Student: The target is an HNH domain-containing protein from Bacillales: MRLRLSMITKHKKDYRNTSYNELDHSLGEKKIKFMDEFKLDFPRAWNIYNNINKNGKIYNVKFKNLYYNKCVYCGISTQVINSSNFEVDHFIPKAVLDLNLGYDKKHIQGIKNLVNSCTMCNRGKLDFLCNSEALYMLHPDNNQLPLIFNRKTDLSIEIKKEYDDNDVIKEFYTKLKLNNQLRRLDYLLMEMKDFCDKYEGEPIINEIQKLILKIESKRRKDY

The starting binder is a nanobody, numbered sequentially along its chain: QVQLQESGGGLVQAGGSLRLSCAASGGTFSINAMAWFRQAPGKAREFAAGIDPIGTKTDYEDSVKGRFTISRDNAKNTMYLQMNSLKPEDTAVYYCAAQVVIVSWIKWRESEFDYWGKGTQVTVSS

Here is the predicted structure of the unmutated complex.
Amino acid sequence: MRLRLSMITKHKKDYRNTSYNELDHSLGEKKIKFMDEFKLDFPRAWNIYNNINKNGKIYNVKFKNLYYNKCVYCGISTQVINSSNFEVDHFIPKAVLDLNLGYDKKHIQGIKNLVNSCTMCNRGKLDFLCNSEALYMLHPDNNQLPLIFNRKTDLSIEIKKEYDDNDVIKEFYTKLKLNNQLRRLDYLLMEMKDFCDKYEGEPIINEIQKLILKIESKRRKDY
Amino acid sequence: QVQLQESGGGLVQAGGSLRLSCAASGGTFSINAMAWFRQAPGKAREFAAGIDPIGTKTDYEDSVKGRFTISRDNAKNTMYLQMNSLKPEDTAVYYCAAQVVIVSWIKWRESEFDYWGKGTQVTVSS
Repeated sequence: MRLRLSMITKHKKDYRNTSYNELDHSLGEKKIKFMDEFKLDFPRAWNIYNNINKNGKIYNVKFKNLYYNKCVYCGISTQVINSSNFEVDHFIPKAVLDLNLGYDKKHIQGIKNLVNSCTMCNRGKLDFLCNSEALYMLHPDNNQLPLIFNRKTDLSIEIKKEYDDNDVIKEFYTKLKLNNQLRRLDYLLMEMKDFCDKYEGEPIINEIQKLILKIESKRRKDY
Repeated sequence: QVQLQESGGGLVQAGGSLRLSCAASGGTFSINAMAWFRQAPGKAREFAAGIDPIGTKTDYEDSVKGRFTISRDNAKNTMYLQMNSLKPEDTAVYYCAAQVVIVSWIKWRESEFDYWGKGTQVTVSS
């Protein structure tokens, strides 16, 4: 069925999604709408970062919701880790302002450069910087990450074959610790919780919830 | 700061061709989407052609499609506009403009551009 195969390839099997919750990570218009709302509430503010990086404040919550309460890099959800373990990431790091590359504060502190990240990905990434082509590919809002990374059957994140010789992508993968084995447990928890949400009321849910509790206990021990 | 300098403008007869250049200095050329805007006498400055930072995606105002070709050479920090089959209505000051690109979706509106050249005159005689 060509049409069915085209629909499957069109979704590009995003490694950040679970089997039970297909999310569209292309945020362009949603980010514009978010920024329009912000400007109505804070018409003189030039630095949106200061207003969205305060955990629990209204625009922090709205910003996380814009990203489905998930990390843009690894896909971990607030269902699994506390919202206090999420940070607003400057995709292009603030350090570039000292490098005379043509960025200024409006670029770096602007909404286009801000994404929702878990602390593991954000703090691993730090001042990661590469050529503009790679930055273009690696920015999560460009929705190129599913072309680069894949979720294996063992639930680990891997670099796709097309990119496994790319040193910049390998550095990104390693720095963000996308190969970290704890991420497998996090993904399993997301799968099980999304299953329970999708099939609410089914008899099997009680057994799945028991497994969730066991995995959460193991995750806490290993974390 | 990024500085932009246009060249290659001049007088040409209808049906003729011109090639505009925009040399960039300061900053890093490859982080910028580049565009040509034009301003006819008594009119607002309007988008004519645009090219993404890599040079793989281009966009054109409808009246210039098929006649104008935008290109860039990132090694030379230069953008070009090849203008063929020129018409008197193409008469305008042509401005080189740059915007820093963070995400792939690029808007070609004047307000989105951070850096501007001084402009170069193109005059197409009938």

Where does it sit?

Tutor: Its CDR1 lies against the target's L101–Y103 loop and S132. CDR2 meets target E133 and Y136, while CDR3 spreads across Y103, H107, K112, Y136 and N142. Every structure and outcome here is computed, not measured.

Student: With that as the baseline, what does I31L+I102V+S104R do?

Tutor: Predicted affinity falls sharply, and no reliable pose emerges. In the baseline, binder I31 and I102 both touch target Y103, and S104 hydrogen-bonds to target N142. Any of the three mutations could be responsible.

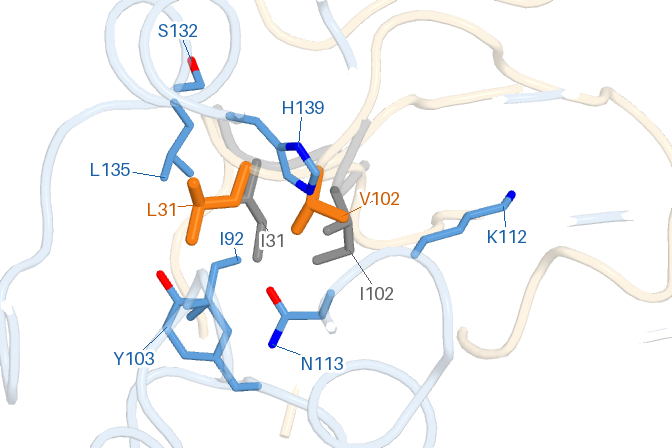
I102V and I31L near target Y103, K112 and S132, with old side chains gray, new ones orange and target residues blue. Throughout, dashed lines are the polar contacts of just the one model drawn; the description keeps to bonds found in a majority of the models.

Student: And I54V+I102V?

Tutor: Predicted binding is much weaker. In CDR2, V54 loses isoleucine's contact with target E133 and Y136. V102 touches target I92 but leaves Y103. Each valine is one carbon shorter, which may loosen the fit.

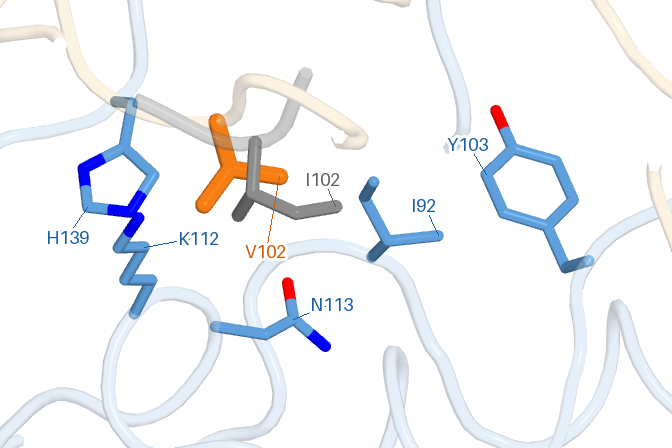
I102V with target I92, Y103, K112 and N113.

Student: What about T28N+S30D+V100S?

Tutor: This step is predicted to be strongly deleterious. The binder's backbone hydrogen bond at 28 moves from target L101 to G102, D30 loses serine's hydrogen bonds to target S132, and the small, polar S100 no longer covers target Y103.

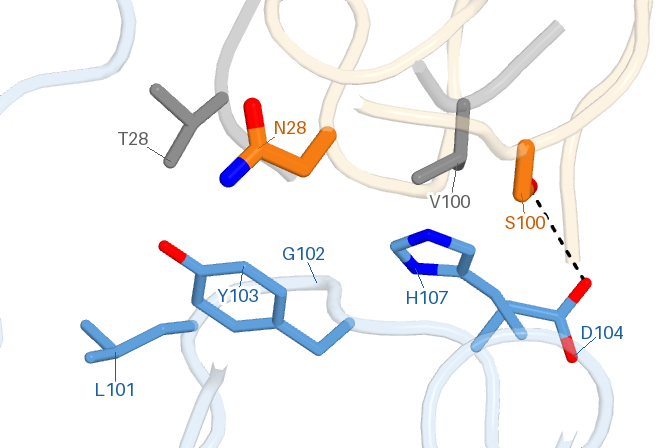
T28N and V100S beside target L101, G102, Y103 and H107.

Student: How does I31R+V100I+K107D fare?

Tutor: Predicted affinity falls. Binder R31 hydrogen-bonds to target L101 and Y103 where isoleucine offered nonpolar contact, I100 keeps valine's partners, and D107 settles against target I32. Binder T28 and S30 each lose a backbone hydrogen bond, perhaps outweighing the gains.

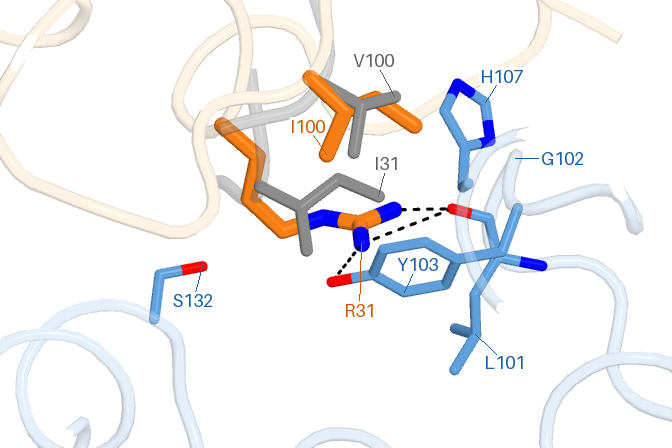
I31R and V100I with target L101, Y103, H107 and S132.

Student: What happens with G27I+V103P+S104E?

Tutor: Predicted binding is far weaker, with no dependable pose. Binder G27 only grazed the target, but V103 rested on target K112 and H139, next to S104's bonds with N142. Proline may distort that stretch of CDR3.

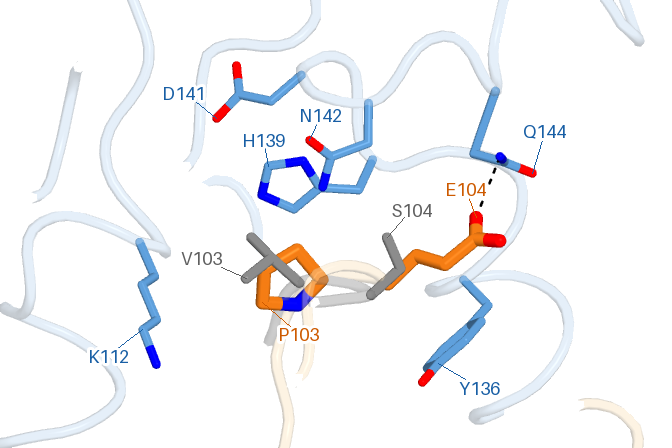
V103P and S104E near target K112, H139, D141 and N142.

Student: And I31V+I102L+I106P?

Tutor: Predicted affinity drops steeply, and the pose is unresolved. Binder I106 had no stable contact to lose, though proline restricts the backbone. Alternatively, the two isoleucines touching target Y103 may be sensitive to shape.

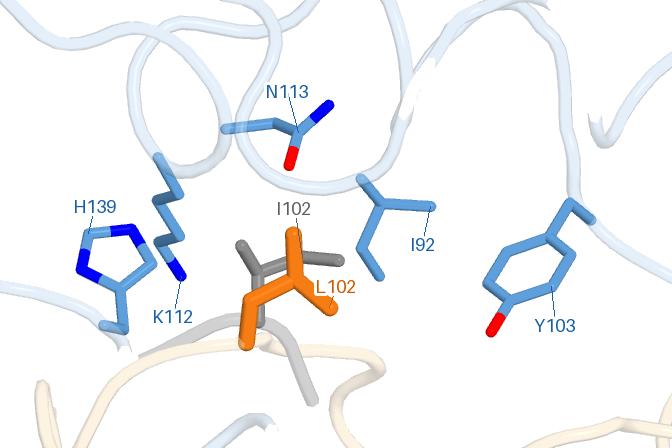
I102L among target I92, Y103, K112 and N113.

Student: What does S104M+K107L do?

Tutor: It is predicted to be beneficial and becomes the baseline. Binder M104 gives up serine's side-chain hydrogen bond but keeps the backbone bond to target N142 and contact with Y136. L107 leans on target I32, which lysine hardly reached. The pose shifts: binder P53 now meets target Y136, and V101 hydrogen-bonds to it. Added nonpolar contact plausibly helps, though neither mutation is tested alone.

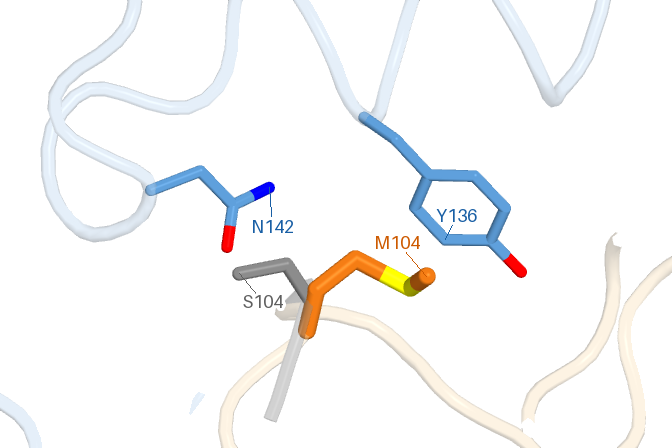
S104M beside target Y136 and N142.

Student: What about T28K+K57F+W105D?

Tutor: Predicted affinity rises, so all three carry forward. Binder K28 lies against target L101, restoring a backbone bond lost in the previous step. In CDR2, F57 reaches target L3, L5 and I8, where lysine just brushed S6. D105 trades tryptophan's contacts around target I32 and K112 for a salt bridge to R2 and contact with R4. The pose moves again, and the target's N-terminal stretch seems to suit both greasy and acidic partners.

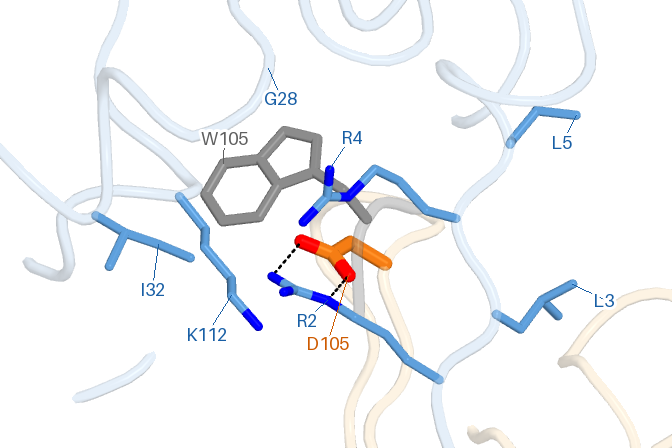
W105D with target R2, R4, I32 and K112.

Student: How does N32Y+V100I+R109D fare?

Tutor: Predicted binding is stronger, making this the baseline. Binder R109 had no lasting contact, whereas D109 forms a salt bridge with target R2, and neighboring W108 gains target L3. Y32 only skims target L101 and G102, and I100 still covers Y103 and H107. The charge reversal is a plausible cause, but it isn't isolated.

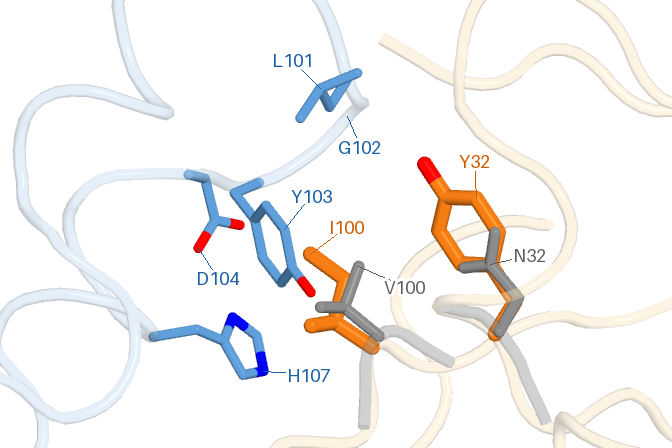
V100I and N32Y near target L101, G102, Y103 and H107.

Student: And I102F+L107T?

Tutor: Predicted affinity falls. Binder F102 keeps all of isoleucine's partners and adds target I108, but adjacent V103 loses target K112. T107 gives up leucine's contact with target R4. The ring may crowd its site, or threonine may be too short.

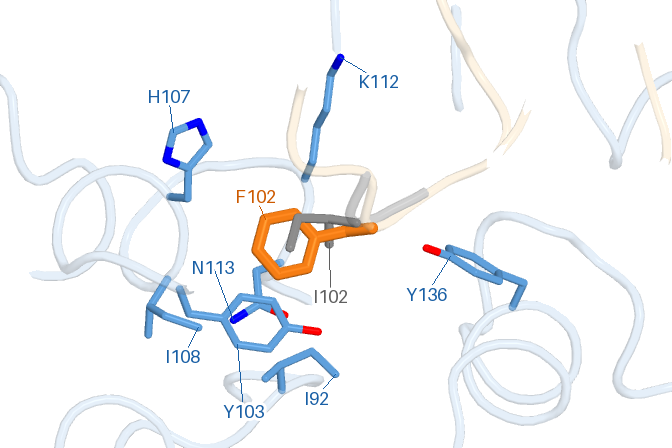
I102F among target I92, Y103, H107, I108 and K112.

Student: What happens with D59W+I106W+W108V?

Tutor: The step is predicted to be deleterious. Binder W59 and W106 both gain side-chain contact with target L5, but F57 and position 108 lose theirs. V108 stays on target L3. The new rings may simply displace existing partners, and binder V101's hydrogen bond to target Y136 also disappears.

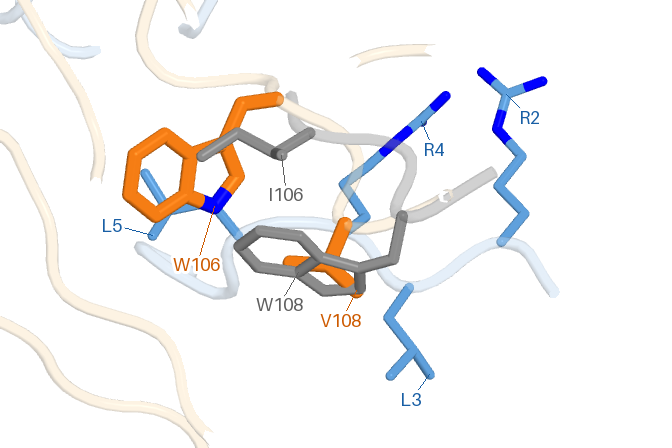
W108V and I106W along target R2, L3, R4 and L5.

Student: What about I31G+V103G+M104S?

Tutor: Predicted binding is much weaker, and no trustworthy pose remains. These mutations remove or shrink binder side chains that touched target Y103, K112, H139, M7 and Y136. The glycines probably make the loops floppier too.

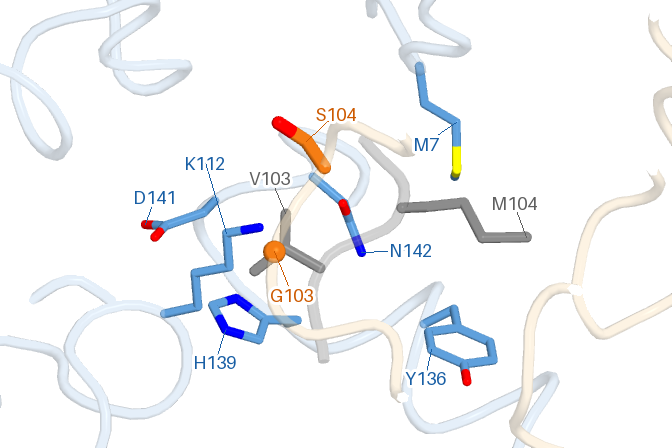
M104S and V103G laid onto the baseline's pose, near target M7, K112, Y136 and H139.

Student: And I31V+L107Q+D109Y?

Tutor: Predicted affinity falls. Binder V31 keeps target Y103 but loses G102, Q107 moves from target R4 to R2, and uncharged Y109 forfeits the salt bridge to R2. W108 also leaves target L3, fitting the idea that the acid helps anchor this segment.

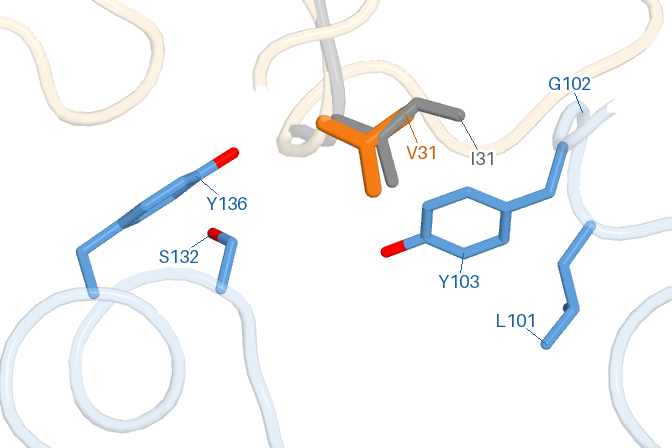
I31V beside target G102, Y103 and S132.

Student: How does I54H+V101L+I102F fare?

Tutor: It is predicted to be highly deleterious, with no credible pose. Binder I54 and V101 both rested on target Y136, and I102 sat between target I92, Y103 and K112. Larger side chains may not fit these sites.

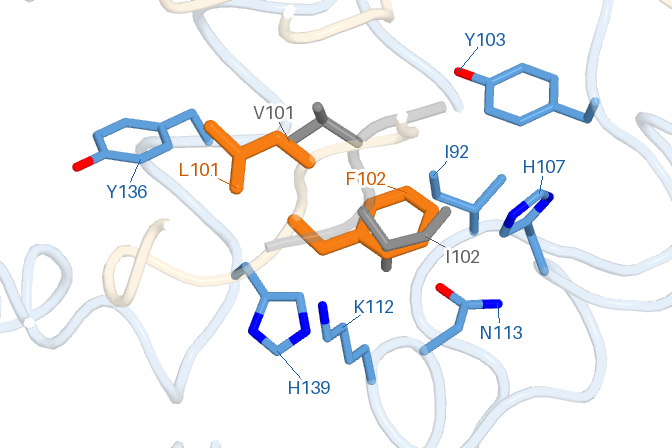
I102F and V101L with target I92, Y103, K112 and Y136.

Student: What does G27R+I106R+W108L do?

Tutor: Predicted affinity falls a long way. Binder R106 bridges to target E29 but sits near the like-charged R4, and its backbone bond slips from target L5 to L3. L108 leaves both leucines for target R2. As the pose shifts, R27 presses on target G102 and binder K28 loses target L101.

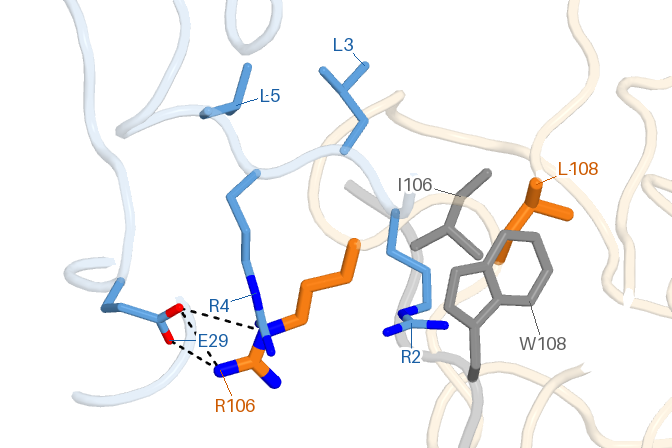
I106R and W108L with target R2, L3, R4, L5 and E29.

Student: And Y32A+I54F+D105P?

Tutor: Predicted binding is far weaker, and the pose is too uncertain to read. Binder Y32 touched little, but I54 fitted against target S132, E133 and Y136, and D105 paired with target R4. Proline removes that charge and may bend the backbone.

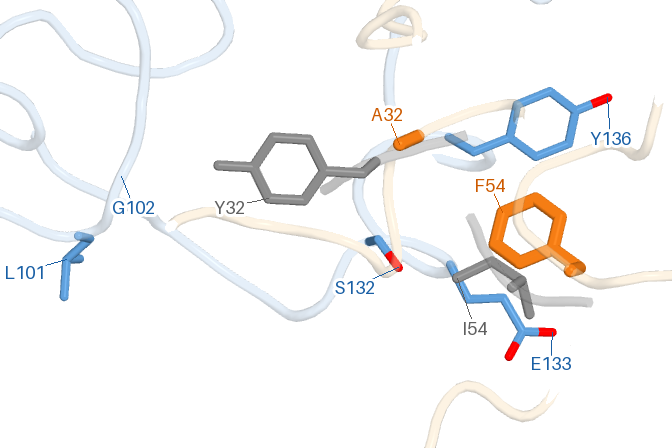
I54F and Y32A near target G102, S132, E133 and Y136.

Student: Which design comes out best?

Tutor: The one carrying T28K+N32Y+K57F+V100I+S104M+W105D+K107L+R109D, with much stronger predicted binding than the start and a confidently modelled interface.

Its sequence is: QVQLQESGGGLVQAGGSLRLSCAASGGKFSIYAMAWFRQAPGKAREFAAGIDPIGTFTDYEDSVKGRFTISRDNAKNTMYLQMNSLKPEDTAVYYCAAQIVIVMDILWDESEFDYWGKGTQVTVSS

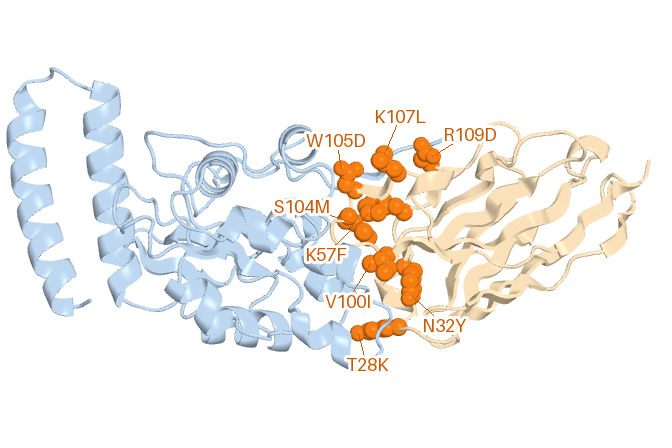
The final complex, with the target pale blue, the binder pale orange and side chains that differ from the start as orange spheres.

Student: So what does this target want?

Tutor: The predictions favor a nonpolar center: binder I31, I100 and I102 around target Y103, P53, I54, V101 and M104 around target Y136, and V103 against target K112 and H139. Hydrogen bonds flank it, from binder 28, 30 and 104 to target L101, S132 and N142.

Along the target's N-terminal stretch, they favor acids at binder 105 and 109 facing R4 and R2, aromatics at 57 and 108 against L5, leucine at 107, and a backbone bond from 106 to L5.

They disfavor replacing binder I31, I54 or I102, even conservatively, putting proline or glycine in the contacting part of CDR3, and bringing positive charge near the target's arginines. Since every step combines mutations, each single-position preference remains an inference.